Antibody recognition of an NADPH-dependent FMN reductase-like domain from Sphingomonadales

The target is an NADPH-dependent FMN reductase-like domain-containing protein from Sphingomonadales; the sequence shown may be one domain of it. The binder is an antibody Fv, a heavy-chain and a light-chain variable domain. All structures here are computed models, and whether each substitution helps or hurts binding is likewise a computed prediction that no measurement has confirmed.

Target sequence: MTVIALSARRRSLASFENAYAVAIQLRENTGVDQFVVRTDNPIQPFRVSRCRPHHPESLLALVA

Starting design: VH: DVQLKQSGSSLVQPSQSLSVTCTVSGFSSTIYGDHWVRQSPGKGLEWLGVIWDDGKTSYNAAFISRLSITKDNSKSQVFFKMNSLQARDTAIYYCAREVFRSYGIGTLEYWGQGTSVTVSS VL: DIQVTQTPSSLSASLGGKVTITCKTSQDIYILLAWYQHKPGKGPRLLIHYSSRLEPGIPSRFSGSGSGRDYSFSISNLEPEDIATYYCLQRYKGSTFGGGTKLEIK

Folding the sequences together gives this model.
Amino acid sequence: MTVIALSARRRSLASFENAYAVAIQLRENTGVDQFVVRTDNPIQPFRVSRCRPHHPESLLALVA
Amino acid sequence: DVQLKQSGSSLVQPSQSLSVTCTVSGFSSTIYGDHWVRQSPGKGLEWLGVIWDDGKTSYNAAFISRLSITKDNSKSQVFFKMNSLQARDTAIYYCAREVFRSYGIGTLEYWGQGTSVTVSS
Amino acid sequence: DIQVTQTPSSLSASLGGKVTITCKTSQDIYILLAWYQHKPGKGPRLLIHYSSRLEPGIPSRFSGSGSGRDYSFSISNLEPEDIATYYCLQRYKGSTFGGGTKLEIK
């Protein structure tokens, strides 16, 4: 099991709480700020990214 | 200490435009949004729109046709302009800064003092 | 657009008492809801974000809870300084304030 595989799976989670938890874990593991993003995709409503979102997605949280 | 100072109150005639300037001072993060909110007797607080640090904007759909938010980073100023005012637009207009601080979730934490706008008959 | 229904529109309560205000949303907002206090002549003051997280400096007699579409906010041990209008704000998709609750204390 690798942290990346778990983190990729968690980044596709359908709840903000899980996406936020993934962002915290990634910030701790990588030392890089993480963005929790609201997508406009109902199948994947949240994701975690190292990069600031582009429209039409929006920033919900920053873990720095 | 972050402070938002708004330009003063206005008396506006119907169909005229409203302009409000919000000047931001104090320490700030590199990621933030400057939101505009109004308070009217009939509807309480109502969100109007936002301009983010990178200059991108988003507007409440009910106002998008007559609202423009711009900024001048060199002066730490945000400019709110709303066209075609009517009596129902009488309200106190606020700027507010969204920050992403200790717990990471964006909040409208810092608010201006408000600008009272009266649209006369 | 996400609709937010806040109840009641006004409350009258005694010093030392407790009040509860509710907000219902037209869709799940994933706990991304904040509570504000607004007094005349001042900008709104953030009390609680993420449904239940108390802002630094806000007394613990203020509390919030809820998830999904149903959220509540309570003030216990009411004090004269609590006279204000209270609003919820959803922050999941755009921003939508509740209609507000005017609190009076006898």
């Amino acid at each position: 099991m690798t942290v990346i595989a778990l983190s990729a799976r968690r980044r596709s989670l359908a709840s903000f709480e899980n996406a936020y938890a993934v962002a915290i874990q990634l910030r701790e593991n990588t030392g890089v700020d993480q963005f929790v993003v609201r997508t406009d995709n109902p199948i994947q409503p949240f994701r975690v990214s190292r990069c600031r979102p582009h429209h039409p997605e929006s920033l919900l949280a920053l873990v720095a | 200490d972050v402070q938002l100072k708004q330009s003063g109150s206005s008396l506006v005639q119907p169909s005229q435009s409203l302009s409000v300037t919000c000047t931001v001072s104090g320490f700030s993060s590199t990621i933030y949004g400057d939101h505009w909110v109004r308070q009217s007797p009939g509807k309480g607080l109502e969100w109007l729109g936002v301009i983010w640090d990178d200059g991108k904007t988003s507007y409440n759909a009910a106002f998008i046709s007559r609202l423009s938010i711009t900024k001048d980073n060199s002066k730490s100023q945000v400019f709110f302009k709303m066209n075609s005012l009517q009596a129902r637009d009488t309200a106190i207009y606020y700027c507010a800064r969204e920050v992403f601080r200790s717990y990471g979730i964006g909040t409208l934490e810092y608010w201006g003092q408000g600008t009272s706008v009266t649209v006369s008959s | 657009d996400i609709q937010v229904t806040q109840t009641p529109s006004s409350l009258s309560a005694s010093l030392g008492g407790k009040v509860t205000i509710t907000c219902k949303t037209s869709q799940d907002i994933y706990i991304l809801l904040a509570w504000y206090q607004h007094k005349p002549g001042k900008g709104p003051r953030l009390l609680i974000h993420y449904s239940s997280r108390l802002e630094p400096g806000i007394p613990s007699r203020f509390s919030g809870s809820g998830s999904g579409r149903d959220y509540s906010f309570s003030i216990s041990n009411l004090e004269p300084e609590d006279i204000a209008t209270y609003y919820c704000l959803q922050r999941y998709k755009g921003s939508t304030f509740g209609g507000g609750t005017k609190l009076e204390i006898k």

Residues are numbered sequentially along each chain as shown. In the starting model, the third heavy-chain loop, CDR-H3, lies along the target strand that ends in L59, L60, A61 and L62. Heavy-chain F100 packs against all four of these residues, while G104 and G106 pair backbone to backbone with target L62 and L60. Heavy-chain I105 rests on target F16, and the backbone of Y103 hydrogen-bonds to target Y20. At one edge, heavy-chain D53 forms a salt bridge with target R52, and I31 packs on F35. The light chain covers the other side: Y30 meets target F46, L32 meets F16 and L60, I31 meets E17, and Y50 meets F16. Light-chain Y92 and K93 both lie against target R38, where the lysine brings a like charge close. This design is the first reference.

1. The first candidate carries light-chain L32→I, in CDR-L1. Binding is predicted to be about level with the reference. The leucine packs on target F16 and L60; the isoleucine keeps only L60 in the model, while heavy-chain I31 adds a contact with target L62. The two side chains are similar in size and equally greasy, which probably explains the small effect. The reference is unchanged.

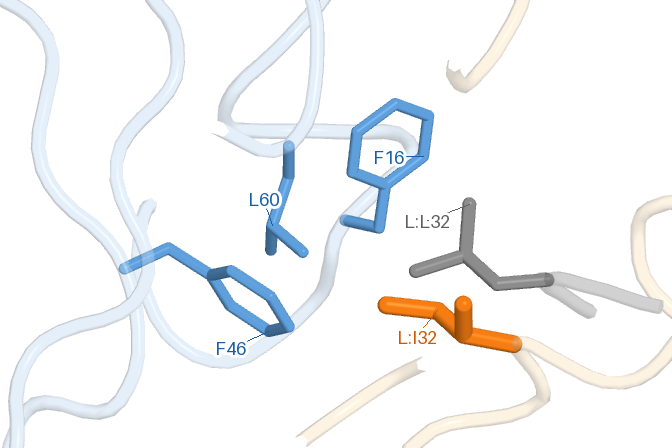
Light-chain L32→I near target F16, F46 and L60, with the old side chain in gray, the new one in orange and the target's residues in blue. Each close-up shows one of several predicted models, with close polar atoms joined by dashes; the description keeps to bonds found in a majority of the models.

2. The next candidate carries light-chain Y30→G, also in CDR-L1. Its interface is predicted to be worse than that of the reference. The tyrosine lays an aromatic ring against target F46. Glycine has no side chain to do so, and the model does not place it with confidence. Loss of that aromatic contact is the likely cause. The reference stays.

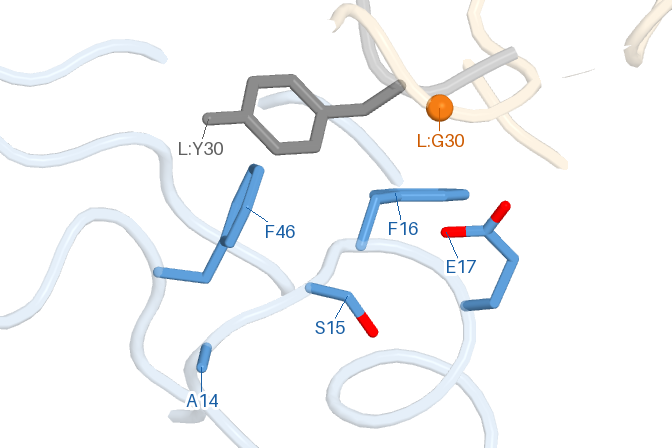
Light-chain Y30→G, with target A14, S15, F16, E17 and F46.

3. Heavy-chain K56→N alters CDR-H2. With asparagine in place, the antibody is expected to bind the target better than the reference does. The lysine has no steady contact with the target, whereas the asparagine side chain hydrogen-bonds to the backbone of target P53. Heavy-chain I31 also reaches target L62, and D54 packs on R52. A short polar side chain seems to suit this exposed stretch of backbone better than a long charged one. The substitution is carried forward, and the design with N56 becomes the reference.

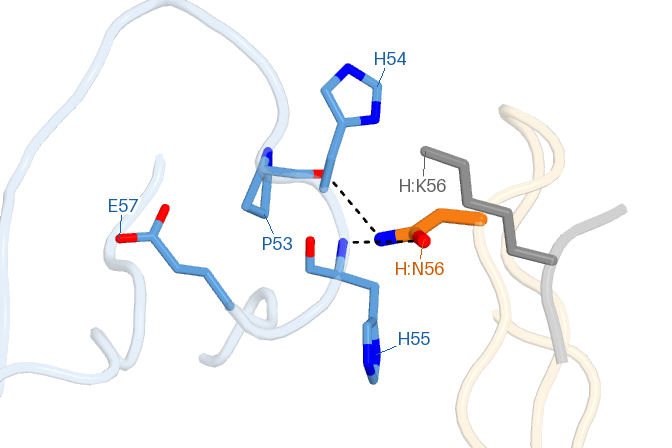
Heavy-chain K56→N, with target P53, H54, H55 and E57.

4. Heavy-chain I105→Y puts an aromatic residue near the tip of CDR-H3. Owing to it, the complex is predicted to weaken. The isoleucine packs on target F16; the tyrosine holds that contact and adds Y20. Elsewhere, however, heavy-chain N56 loses its hydrogen bond to P53, and G106 loses its backbone pairing with L60. The larger side chain may fit only by disturbing its surroundings. The reference keeps I105.

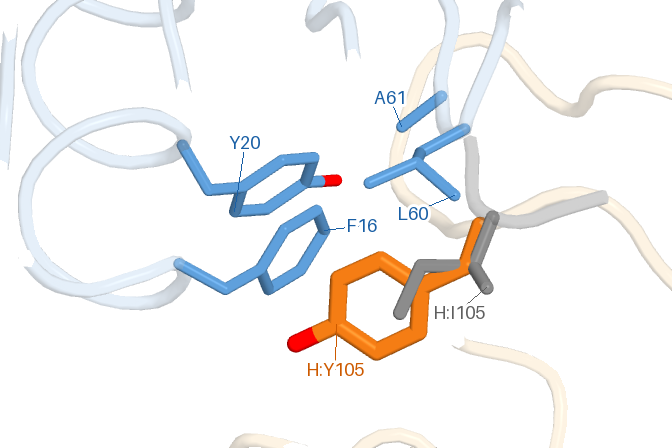
Heavy-chain I105→Y, with target F16, Y20, L60 and A61.

5. One residue further along CDR-H3, the candidate carries heavy-chain G106→V. The variant is predicted to lower affinity relative to the reference. The glycine pairs through its backbone with target L60, but the valine has no steady contact with the target. The backbone pairing of G104 with L62, the packing of I105 on F16 and the N56 hydrogen bond to P53 all disappear too. A branched side chain is probably too bulky here. The reference keeps G106.

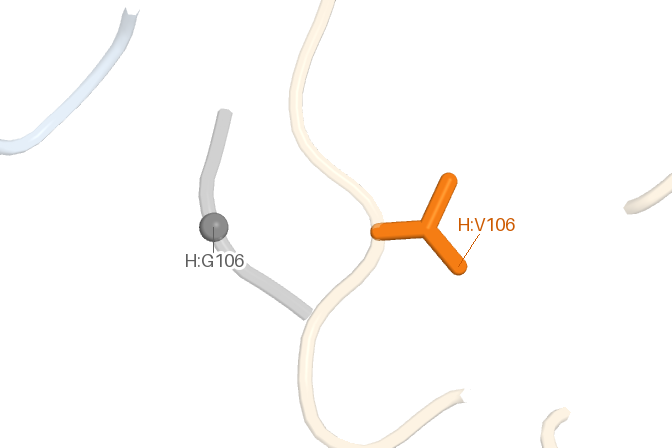
Heavy-chain G106→V, with the old binder laid onto the new pose; no target residue is close enough to be drawn.

6. The same position is then given a much smaller side chain, heavy-chain G106→S. Binding is again predicted to be worse than the reference. This time the backbone pairing with target L60 survives, and the light chain even gains contacts with target E17, through Y50 and a salt bridge from R53. Against that, heavy-chain N56 loses its bond to P53, and F100 no longer packs on L62. Together with the valine result, this suggests that any side chain at 106 carries a cost. The glycine remains in the reference.

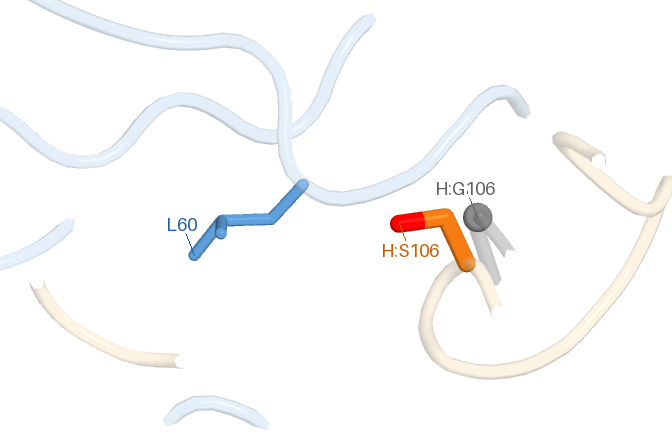
Heavy-chain G106→S, with target L60.

7. Light-chain Y92→I changes CDR-L3. The interface is predicted to be about equal to that of the reference. The tyrosine packs on target R38 and F46, and its backbone hydrogen-bonds to R38. The isoleucine keeps only the F46 contact, but light-chain Y30 now also touches target S15 and F16, and heavy-chain I105 touches Y20. These new contacts may offset the loss at R38. The reference still has Y92.

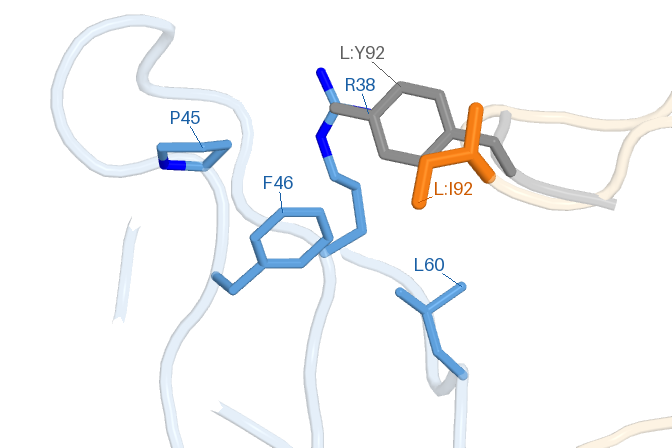
Light-chain Y92→I, with target R38, P45, F46 and L60.

8. Heavy-chain F100→V shortens a large aromatic side chain in CDR-H3. The antibody is expected to bind the target far worse than the reference does. The phenylalanine spreads over target L59, L60, A61 and L62, at the center of the greasy contact. The model does not settle the valine in any trusted position. Valine is also greasy but much smaller, so it probably cannot cover the same surface. F100 stays in the reference.

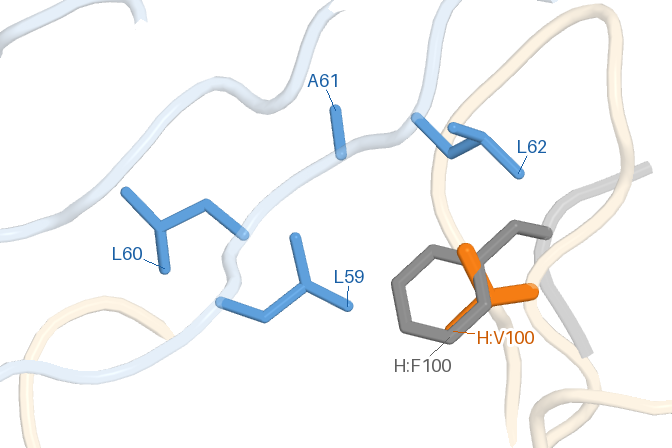
Heavy-chain F100→V, with target L59, L60, A61 and L62.

9. Heavy-chain Y103→R places a long, positively charged side chain in CDR-H3. Owing to it, the complex is predicted to strengthen. The tyrosine contributes a backbone hydrogen bond to target Y20. The arginine instead forms a salt bridge with target E28, packs on V63 and hydrogen-bonds through its side chain to the backbone of A64. Nearby, heavy-chain S102 pairs backbone to backbone with A64, and light-chain Y50 packs on E17. The arginine's reach and charge plausibly account for the new contacts. The substitution is carried forward, so the reference now has both N56 and R103.

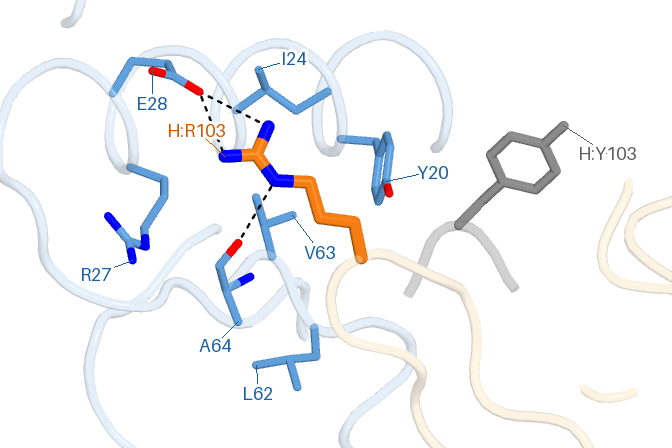
Heavy-chain Y103→R, with the old binder laid onto the new pose and target Y20, I24, R27, E28, L62, V63 and A64.

10. Light-chain position 92 is revisited with Y92→D. The variant is predicted to raise affinity over the reference. The tyrosine meets target R38 and F46; the aspartate gives up F46 but packs on R38 and forms a salt bridge with it. Light-chain K93 no longer sits as a like charge beside R38. Heavy-chain N56 gains packing on H54 and hydrogen bonds to the backbone of H55 and E57, while light-chain L32 loses L60 and Y50 loses E17. A negative charge facing an arginine is the simplest explanation. The reference now has N56, R103 and light-chain D92.

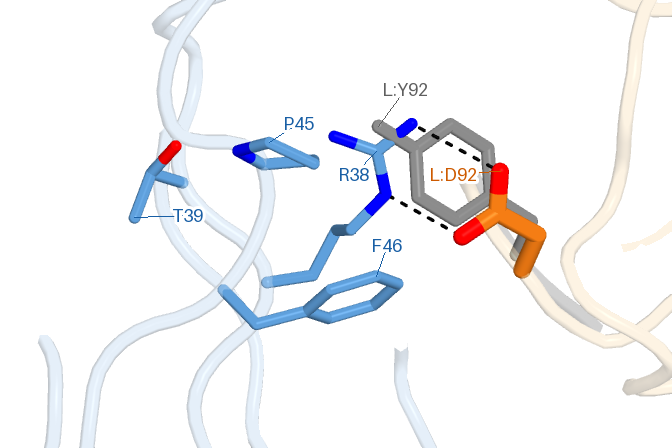
Light-chain Y92→D, with target R38, T39, P45 and F46.

11. Light-chain L32→F enlarges the residue first examined as isoleucine. Binding is predicted to be far worse than the reference. In the current reference, the leucine packs on target F16 and F46; the phenylalanine keeps both and adds L60. Other contacts are lost: heavy-chain W52 with S58, N56 with the backbone of E57, and the light-chain K93 salt bridge with D40. The pocket accepts a side chain of similar size, but the larger ring probably crowds it. L32 stays in the reference.

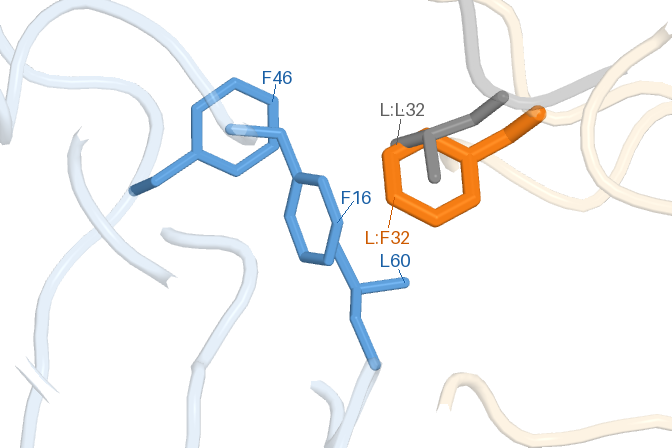
Light-chain L32→F, with target F16, F46 and L60.

12. Heavy-chain S102→A removes a hydroxyl group in CDR-H3. The interface is predicted to be about equal to that of the reference. The serine meets target A64 through backbone pairing alone, and the alanine does the same. Since the side chain makes no listed contact, its loss would be expected to matter little. The reference keeps S102.

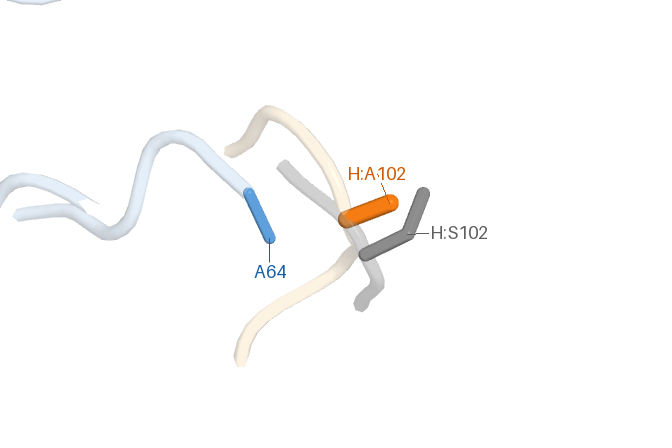
Heavy-chain S102→A, with target A64.

13. Heavy-chain N56→K restores the starting residue within the improved design. The antibody is expected to bind the target far worse than the reference does. The asparagine hydrogen-bonds to the backbone of target P53, H55 and E57 and packs on H54; the lysine makes only slight contact with H54. Heavy-chain W52 also loses S58, and D54 loses its packing on R52. The lysine's length and charge seem a poor substitute for the compact polar group. N56 remains in the reference.

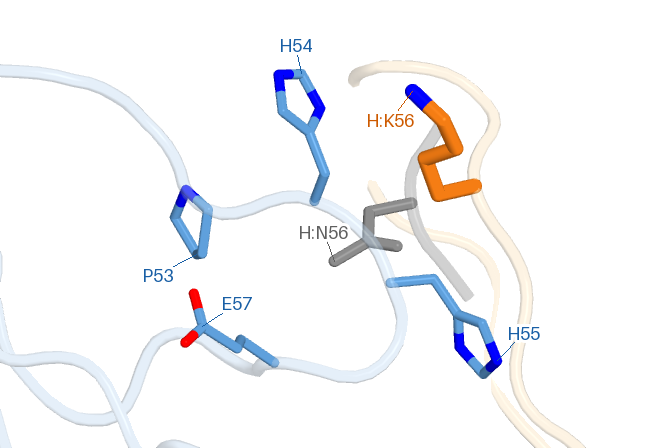
Heavy-chain N56→K, with target P53, H54, H55 and E57.

14. Heavy-chain D53→E lengthens an acid in CDR-H2 without changing its charge. Owing to it, the complex is predicted to weaken. The salt bridge with target R52 persists, and the glutamate packs on R52 as well. Yet D54 no longer packs on R52, and N56 loses its hydrogen bonds to P53 and H55. The extra length may shift the neighboring contacts. The reference keeps D53.

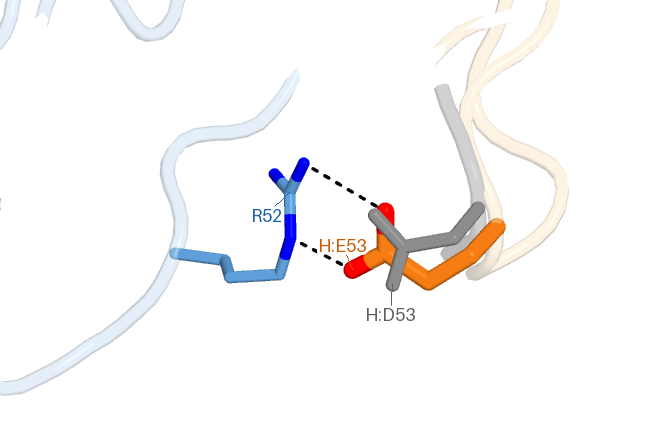
Heavy-chain D53→E, with target R52.

15. Heavy-chain G104→S adds a small side chain in CDR-H3. The variant is predicted to lower affinity greatly relative to the reference. The glycine backbone bonds with both target Y20 and L62; the serine keeps only L62. Heavy-chain S102 and R103 gain bonds to A64 and E28, but W52 loses S58, D54 loses its packing on R52, and N56 loses P53. Even a small side chain probably fits badly here. G104 stays in the reference.

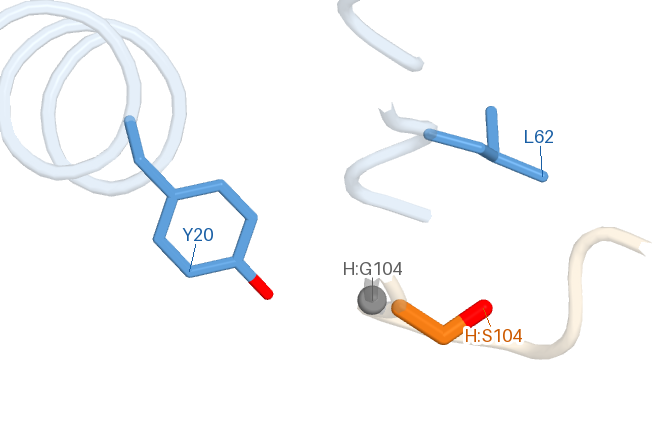
Heavy-chain G104→S, with target Y20 and L62.

16. Heavy-chain D54→N removes a negative charge in CDR-H2. Binding is predicted to be about level with the reference. The aspartate packs on target R52 and forms a salt bridge with it; the asparagine gives these up and hydrogen-bonds to the backbone of P53. One polar contact appears to replace another, and D53 still offers R52 an acid. The reference keeps D54.

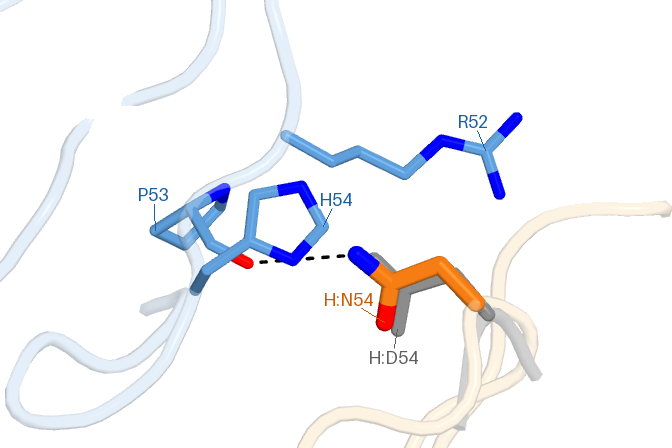
Heavy-chain D54→N, with target R52, P53 and H54.

The best design is therefore the one that combines heavy-chain K56→N and Y103→R with light-chain Y92→D. It is predicted to bind far better than the starting design.

Final design: VH: DVQLKQSGSSLVQPSQSLSVTCTVSGFSSTIYGDHWVRQSPGKGLEWLGVIWDDGNTSYNAAFISRLSITKDNSKSQVFFKMNSLQARDTAIYYCAREVFRSRGIGTLEYWGQGTSVTVSS VL: DIQVTQTPSSLSASLGGKVTITCKTSQDIYILLAWYQHKPGKGPRLLIHYSSRLEPGIPSRFSGSGSGRDYSFSISNLEPEDIATYYCLQRDKGSTFGGGTKLEIK

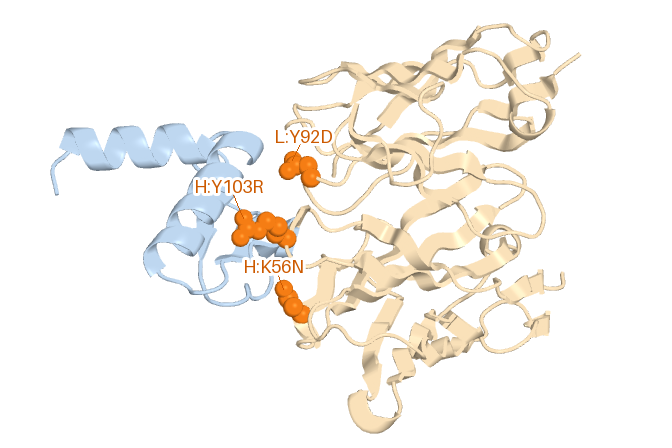
The whole final complex, with the target in pale blue, the binder in pale orange and the side chains that differ from the start as orange spheres.

What this target wants from a binder, so far as the predictions show, is a greasy center framed by well-placed polar contacts. At the center, they favor a large aromatic side chain at heavy-chain 100, over target L59, A61 and L62; valine there is expected to be very costly. Heavy-chain 104 and 106 favor glycine, whose backbone pairs with the target strand, and every side chain tried at either position is predicted to hurt. Heavy-chain 105 favors isoleucine over tyrosine against F16. Position 102 tolerates serine or alanine, since its contact is made by the backbone.

Around this center, the predictions favor matching the target's charges. An acid at light-chain 92 suits R38, where isoleucine does no better than the original tyrosine. Aspartate at heavy-chain 53 suits R52 better than glutamate, while position 54 accepts aspartate or asparagine. Asparagine at heavy-chain 56 is favored over lysine in both settings tried, beside the exposed backbone of P53, H55 and E57. Arginine at heavy-chain 103 is favored over tyrosine, though the reason is less settled: the final model keeps its contacts with V63 and A64, but not the salt bridge with E28, and places it near the like charge of R27.

On the light chain, position 30 favors tyrosine over glycine against F46, and position 32 favors a medium-sized greasy residue, leucine or isoleucine, over phenylalanine. The main things to avoid are bulk where the fit is close and the loss of aromatic cover. Added contacts are no guarantee either: several candidates gain some and are still predicted to bind worse.